Antibody Fv design against a Eubacteriales dihydrofolate reductase

The binder covers the C-terminal strands of this dihydrofolate reductase, their neighbouring loops and the tail of the chain, a surface mixing hydrophobic side chains, charged groups and exposed backbone. Nothing here is measured: the structures are predicted, and each outcome comes from comparing modelled interfaces.

Target: MDLIVAVSSNWAIGKDNDLLFSLKTDMKYFRQNTLEKTVILGRKNLDSFPGGRPLPKRENLVLTHDPAFAREGAVICRSKAEIMDKIADQDPDRVMVIGGAEIYRLFLKDCRRAYVTRIDAAVEDADCFFPNLEEDPDWICTSVSEPMTENGLTFRFCIYENSACFA

Starting design: VH: QVQLVESGPGLVQPSQSLSITCTVSGFKLSTVPLHWVRQSPGKGLEWLGVIYVFDKKFYNAAFISRLSITKDNSKSQVFFKMNSLQPNDTAVYYCDRPPSWTQNTGYWGQGTLVTVSA VL: DVLMTQSPLSLPVSLGDQASISCRSSQTLLFFGGGNVLEWYLQKPGQSPKLLIYKASNRYYGVPDRFSGSGSGTDFTLKISRVEAEDLGVYYCFQSLPKHSTFGGGTKLEIK

The predicted pose of the binder on its target:
Amino acid sequence: MDLIVAVSSNWAIGKDNDLLFSLKTDMKYFRQNTLEKTVILGRKNLDSFPGGRPLPKRENLVLTHDPAFAREGAVICRSKAEIMDKIADQDPDRVMVIGGAEIYRLFLKDCRRAYVTRIDAAVEDADCFFPNLEEDPDWICTSVSEPMTENGLTFRFCIYENSACFA
Amino acid sequence: QVQLVESGPGLVQPSQSLSITCTVSGFKLSTVPLHWVRQSPGKGLEWLGVIYVFDKKFYNAAFISRLSITKDNSKSQVFFKMNSLQPNDTAVYYCDRPPSWTQNTGYWGQGTLVTVSA
Amino acid sequence: DVLMTQSPLSLPVSLGDQASISCRSSQTLLFFGGGNVLEWYLQKPGQSPKLLIYKASNRYYGVPDRFSGSGSGTDFTLKISRVEAEDLGVYYCFQSLPKHSTFGGGTKLEIK
Repeated sequence: MDLIVAVSSNWAIGKDNDLLFSLKTDMKYFRQNTLEKTVILGRKNLDSFPGGRPLPKRENLVLTHDPAFAREGAVICRSKAEIMDKIADQDPDRVMVIGGAEIYRLFLKDCRRAYVTRIDAAVEDADCFFPNLEEDPDWICTSVSEPMTENGLTFRFCIYENSACFA
Repeated sequence: QVQLVESGPGLVQPSQSLSITCTVSGFKLSTVPLHWVRQSPGKGLEWLGVIYVFDKKFYNAAFISRLSITKDNSKSQVFFKMNSLQPNDTAVYYCDRPPSWTQNTGYWGQGTLVTVSA
Repeated sequence: DVLMTQSPLSLPVSLGDQASISCRSSQTLLFFGGGNVLEWYLQKPGQSPKLLIYKASNRYYGVPDRFSGSGSGTDFTLKISRVEAEDLGVYYCFQSLPKHSTFGGGTKLEIK
């Protein structure tokens, strides 16, 4: 399984349950890399989508411990073990962790690849963070796009690979 | 058009240091890793090390004590330095950009012969 | 370190023959997700190596379809369905694990 995330220069991913930045190019990149895949997300992340609806054309595996929670079009899972069972027979290239912060931390060591959009802006008052992969000895940045600019923000698509994740 | 060109000293005395520069064109060095490989006369290919996009480096264990790889993205250059050369370090030295998991392209330099006098 | 054992060391053929070259790794090269970090190269005399196959089975751009790679995990094979004169040279397998990469010992494809 892989993950996809957009981070600030200080590895922030959110503030007050919202995305830190609204970049059309990054939204397209997210769609391109998640479309027709299984996505793994937390309940808070699902609730932040328009109308609280699952992402269309993707199998949404939503992790929550709430025994009463249900959402039309989503597959509700109550544990990491349940998610791992549901994806056991799937092509790992077609499984994507999409957040939020607690879900990323839960699955990080099981991911082979991280699609990280790095945005050249610090967010000093952020309340959600992604682990700094440059400080992790197992995660290696193997590809970086040319810089792009949108809405006065410079950003790059980075690919990190988990050197400890072999079959 | 992707090109990698190695530039080295040709002849090195025993116990001296080797410095080779790989100059790249047709892509930005800030976007992909670069590897170093050598080939002794009449022998096979030997991987020496890699420098990744944000300067993480890994070396072949047999060379780690005497090998240093650095780069300058603004000059499109990767620098290879190896200390304490011996005659058995005589080889053609290559820089290369192999395919990655997400890239299906692979490019090699033409190589530069380095001879260590006996 | 990962050892790469390549066989045979020398493979004499007639033009038009099928050729088969084996490569074995001391450690699985399969990433979680079904990809193998294994490449095949051809080096002709006086030239740099040229990429033929990546991810064990994908032909590189411009490589003829008479070349095919197969295998997974620790055992890999390169096949040439009909050897042509331009195919002669030394074939190397290469494992491209992120922290350490290794070449096989090479297989010389030569005329009988």

Numbering is sequential along each chain. Binder residues are labelled heavy-chain or light-chain; unlabelled residues are the target's.

1. Light-chain V37R + P98L increases predicted affinity and becomes the best design so far. In CDR-L1, arginine replaces a valine with no steady contact and forms a salt bridge with Glu161, despite the nearby positive Arg113. In CDR-L3, proline lies against Ser163 and Phe166, leucine against Glu161 and Ser163. Heavy-chain Lys28 loses its salt bridge with Glu146. Engaging Glu161 plausibly helps, but neither replacement can be credited alone.

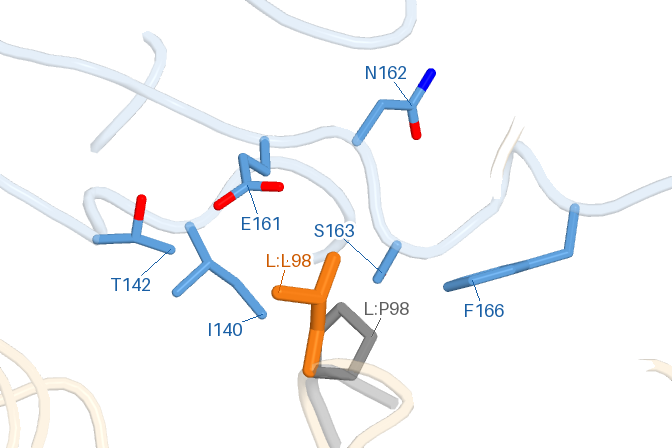
Light-chain P98L near Glu161, Ser163 and Phe166, with the old side chain gray, the new orange and target residues blue. Dashes in these pictures mark polar contacts in a single prediction; some don't hold up in repeat predictions, and the text doesn't count them.

2. Heavy-chain F58L, in CDR-H2, ranks worse. Phenylalanine rests against Ile140, while leucine makes no steady contact. Heavy-chain Tyr52 also loses Thr142, and light-chain Lys99 loses Ile140. The smaller side chain probably cannot cover this hydrophobic spot.

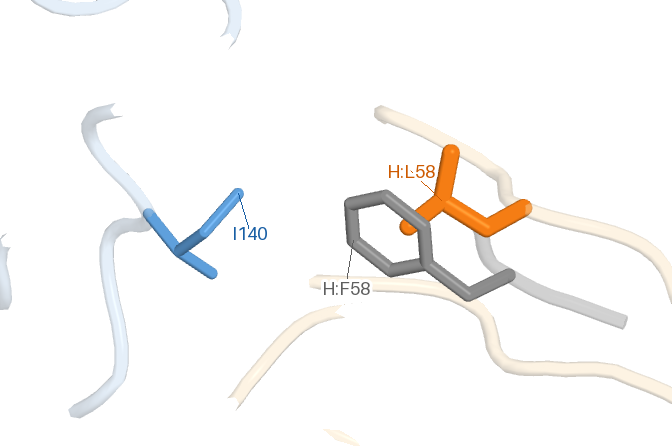
Heavy-chain F58L beside Ile140.

3. With light-chain L98Y, predicted affinity decreases sharply. Leucine sits against Glu161 and Ser163, but the tyrosine variant cannot be placed reliably on the target, leaving no contacts to explain the loss.

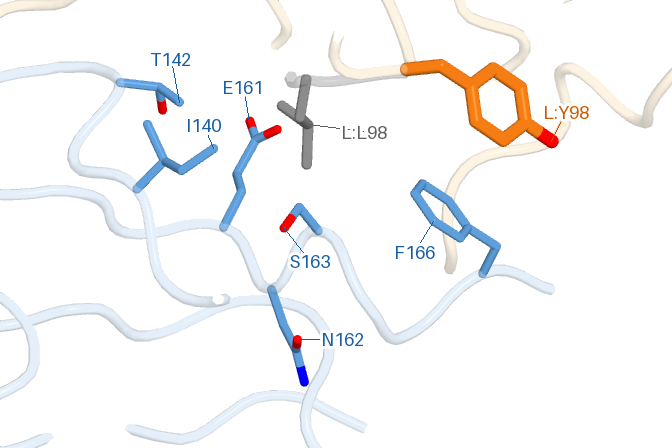
Light-chain L98Y near Glu161, Ser163 and Phe166.

4. Heavy-chain Y52F + light-chain R37K ranks worse. The CDR-H2 ring still meets Ile140 and Thr142 without its hydroxyl. Lysine keeps the Glu161 salt bridge and no longer puts its charge near Arg113. These contacts do not explain the decline, and either replacement could be responsible.

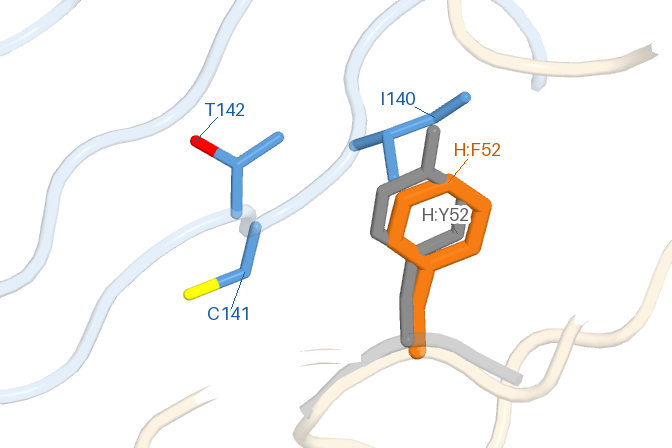
Heavy-chain Y52F beside Ile140, Cys141 and Thr142.

5. Heavy-chain F58Y leaves predicted affinity about the same and is not kept. Tyrosine covers Ile140 as phenylalanine does. Taken with the leucine variant, this suggests that the ring matters and the hydroxyl adds little.

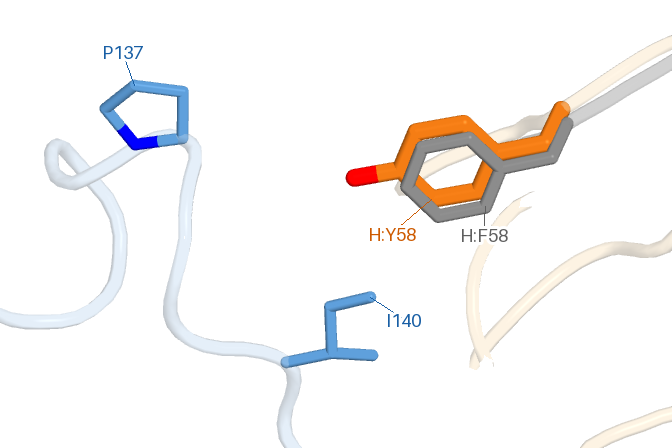
Heavy-chain F58Y near Pro137 and Ile140.

6. Heavy-chain K56N, in CDR-H2, ranks far worse. Lysine donates hydrogen bonds to the backbone of Asp136 and Trp139, whereas asparagine only grazes Glu134. Reaching those carbonyl oxygens seems to take a long side chain, probably helped by a positive tip.

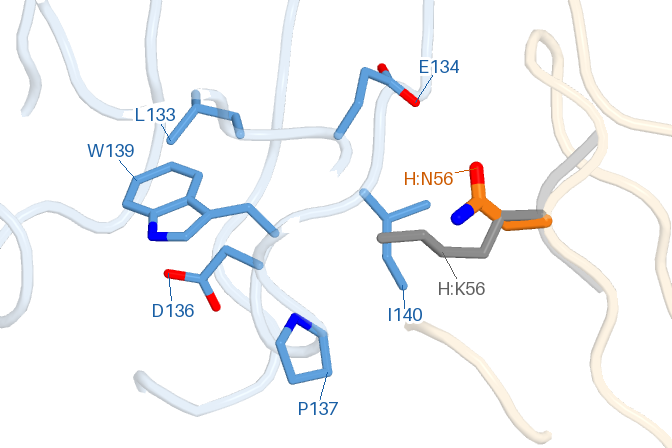
Heavy-chain K56N near Glu134, Asp136 and Trp139.

7. Light-chain K99F, in CDR-L3, brings a large decrease in predicted affinity. Lysine hydrogen-bonds to the Pro137 backbone and lies along Ile140 and Ser163. The variant's binding position is uncertain, but phenylalanine cannot donate that bond and may suit this acidic loop poorly.

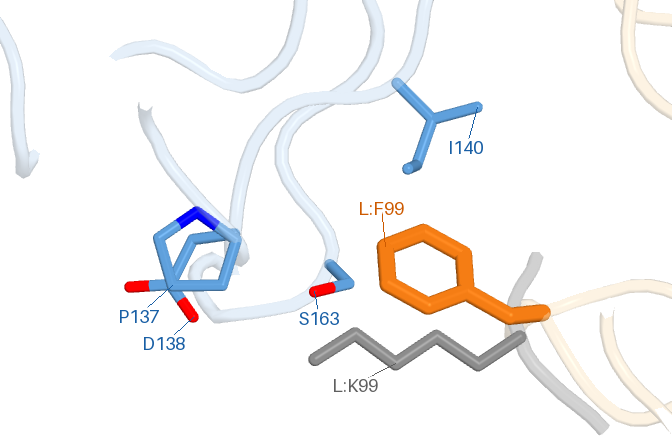
Light-chain K99F near Pro137, Asp138, Ile140 and Ser163.

8. Heavy-chain T102L, in CDR-H3, ranks about level, so threonine stays. Both side chains contact Ile159; leucine is more hydrophobic but reaches nothing new.

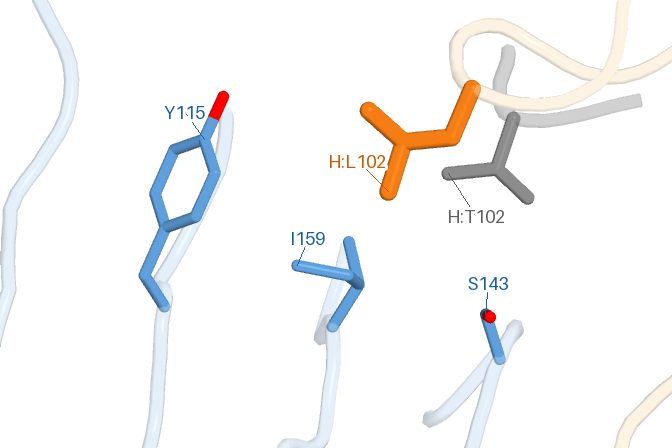
Heavy-chain T102L near Tyr115, Ser143 and Ile159.

9. Heavy-chain V53R + light-chain G34I ranks far worse. Beforehand, the CDR-H2 valine meets Val144 and the CDR-L1 glycine just brushes Arg112; afterwards, no dependable complex is predicted. A bulky charge against a hydrophobic strand could be at fault, as could lost loop flexibility, but the effects cannot be separated.

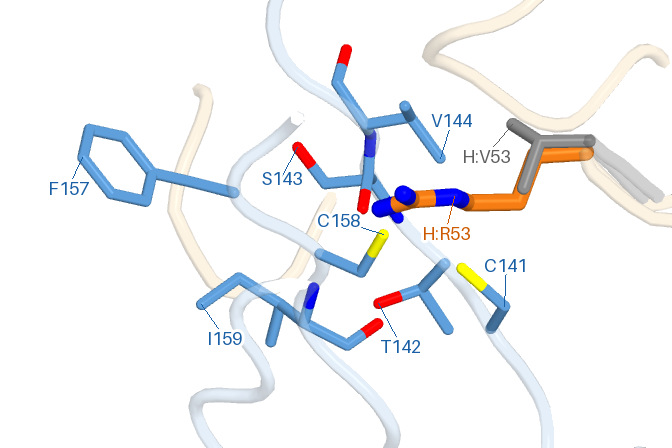
Heavy-chain V53R, laid onto the earlier design's pose, near Cys141, Val144 and Cys158.

10. Light-chain F32G, in CDR-L1, increases predicted affinity and is carried forward as the best design so far. Phenylalanine contacts Arg112, Cys165 and Ala167, and its backbone hydrogen-bonds to Arg112. Glycine trades these for a backbone-to-backbone hydrogen bond with Cys165. Its flexibility may let the loop fit the target's tail more closely.

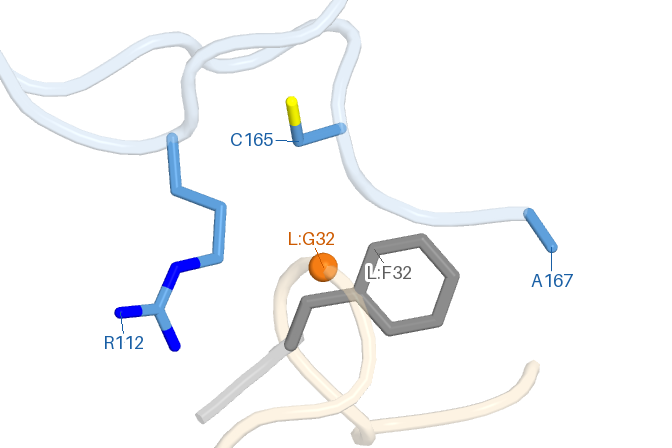
Light-chain F32G near Arg112, Cys165 and Ala167.

11. Heavy-chain T102F ranks better, making it the best design so far. Where threonine meets only Ile159, phenylalanine also spreads over Ser143, Val144, Ser145, Phe157 and Cys158, and its backbone hydrogen-bonds to Ser143. Heavy-chain Gln103 gains a hydrogen bond to the Val144 backbone, and heavy-chain Lys28 regains its salt bridge with Glu146. The broad ring appears to span neighbouring strands in a way leucine does not.

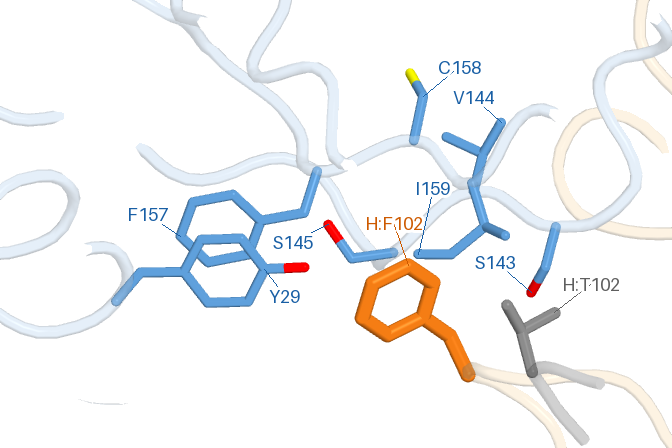
Heavy-chain T102F near Ser143, Phe157 and Ile159, with the old binder laid onto the new pose.

12. Predicted affinity hardly moves with heavy-chain K28Y, in CDR-H1, and lysine stays. Tyrosine keeps contact with Glu146 but cannot form the salt bridge, suggesting that this charge pair is dispensable.

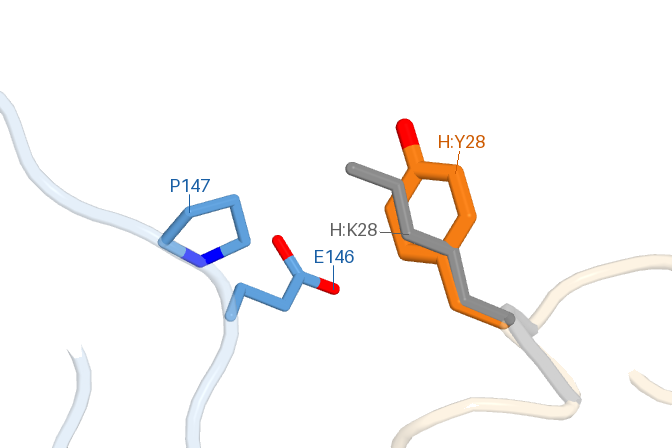
Heavy-chain K28Y beside Glu146 and Pro147.

13. Light-chain L97V, in CDR-L3, ranks about the same and is set aside. Valine still meets Phe166, although light-chain Phe31 loses Asn162 and light-chain Lys99 loses Ile140. Either aliphatic side chain seems adequate against this ring.

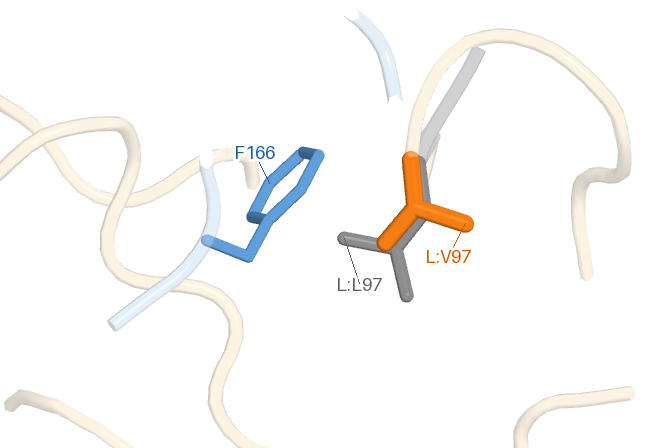
Light-chain L97V beside Phe166.

14. Heavy-chain P33G, in CDR-H1, makes no clear difference to predicted affinity and is not adopted. Proline and glycine both just skim Thr142, so little contact is at stake.

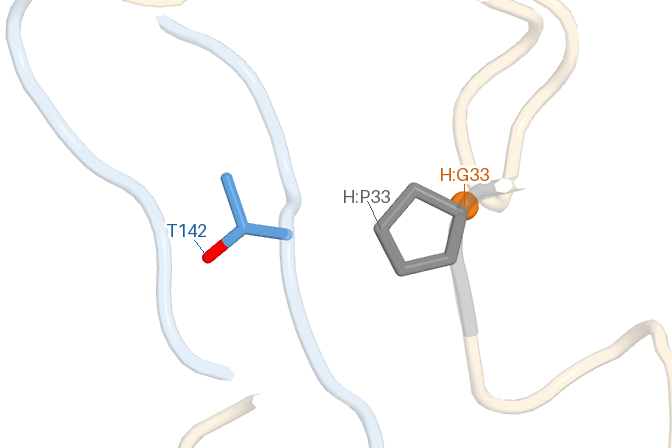
Heavy-chain P33G near Thr142.

15. Heavy-chain S30M, also in CDR-H1, leaves the ranking essentially unchanged, and serine remains. Serine grazes Val144; methionine extends to Arg156 as well, but both contacts are apparently too light to reward a hydrophobic side chain.

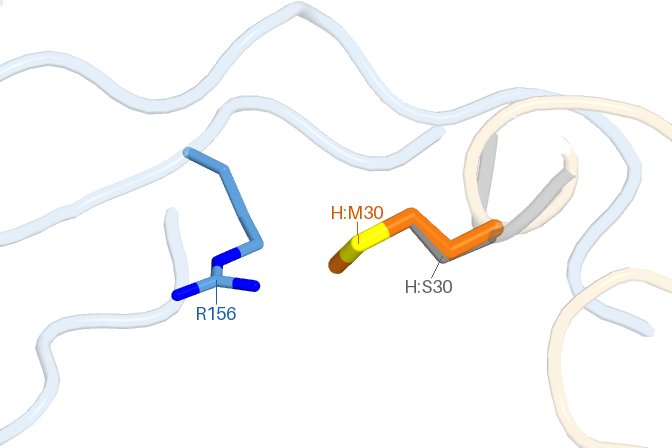
Heavy-chain S30M near Arg156.

16. Light-chain L98W ranks about even with the best design so far and is not kept. Tryptophan retains Glu161 and Ser163, reaches Ile140 and hydrogen-bonds to Glu161. Meanwhile light-chain Phe31 loses Arg112 and Asn162, and light-chain Leu97 loses Phe166, so gains and losses may cancel. Bulk alone therefore seems an unlikely reason for the tyrosine result, though that variant had a different background.

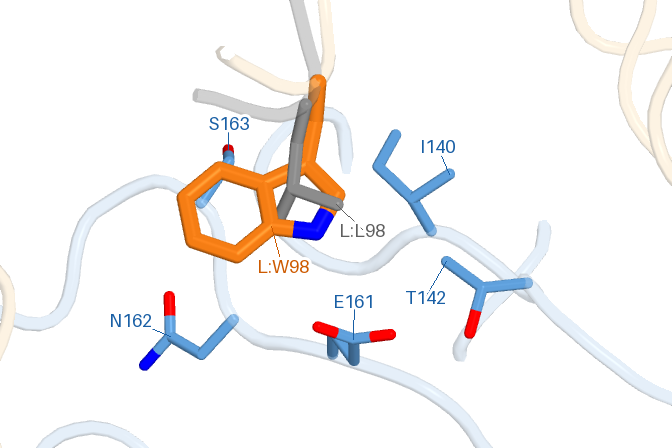
Light-chain L98W near Ile140, Glu161 and Ser163.

17. Heavy-chain Y52F + F102M decreases predicted affinity. Heavy-chain Phe52 keeps Ile140 and Thr142, but methionine retains only Ile159, losing the ring's wider coverage and the backbone bond to Ser143. Heavy-chain Trp101 loses Ile159, and heavy-chain Gln103 its bond to Val144. The contacts point toward F102M, yet Y52F appears in both declining pairs and is never tested alone.

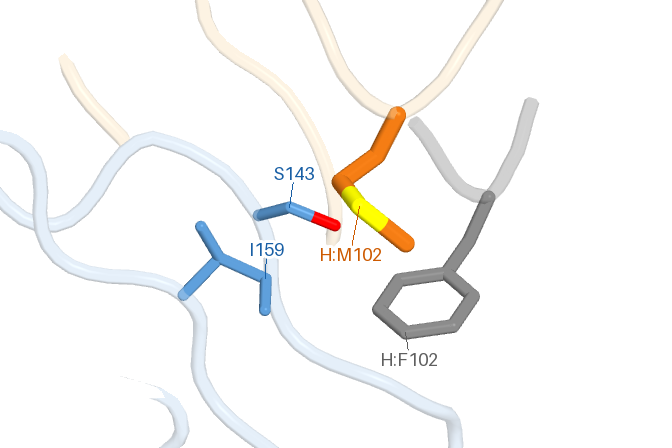
Heavy-chain F102M near Ser143 and Ile159, with the old binder laid onto the new pose.

The best design overall is variant 11, carrying heavy-chain T102F and light-chain F32G + V37R + P98L. It ranks far better than the start, and its interface is predicted with confidence.

Final design: VH: QVQLVESGPGLVQPSQSLSITCTVSGFKLSTVPLHWVRQSPGKGLEWLGVIYVFDKKFYNAAFISRLSITKDNSKSQVFFKMNSLQPNDTAVYYCDRPPSWFQNTGYWGQGTLVTVSA VL: DVLMTQSPLSLPVSLGDQASISCRSSQTLLFGGGGNRLEWYLQKPGQSPKLLIYKASNRYYGVPDRFSGSGSGTDFTLKISRVEAEDLGVYYCFQSLLKHSTFGGGTKLEIK

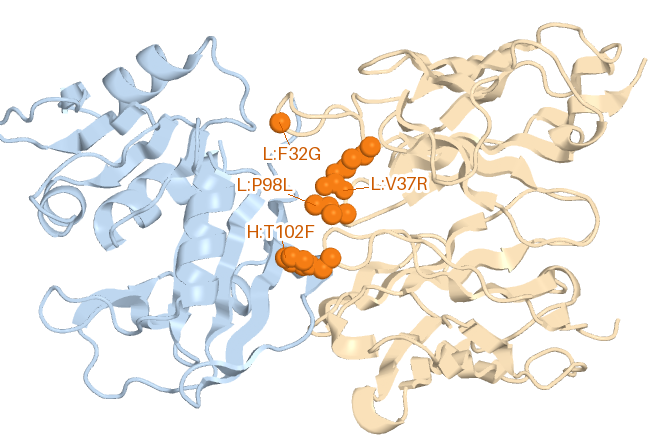
The final complex, with the target pale blue, the binder pale orange and side chains that differ from the start as orange spheres.

On this target, the predictions favor aromatic rings over the strands: heavy-chain Phe102 across Ser143 to Ser145 and Phe157 to Ile159, and phenylalanine or tyrosine at heavy-chain 58 against Ile140. They favor long, positive hydrogen-bond donors, heavy-chain Lys56 and light-chain Lys99, at the backbone from Asp136 to Trp139. Near the tail they prefer light-chain Gly32, bonded to the Cys165 backbone. Light-chain Arg37 and Leu98 at Glu161 are supported as a pair. Heavy-chain 28, 30 and 33 and light-chain 97 tolerate the replacements tried.

The predictions argue against leucine at heavy-chain 58, asparagine at heavy-chain 56, tyrosine at light-chain 98 and phenylalanine at light-chain 99. Heavy-chain Y52F, V53R and F102M and light-chain G34I and R37K rank worse only as members of pairs, so each calls for caution until tried alone.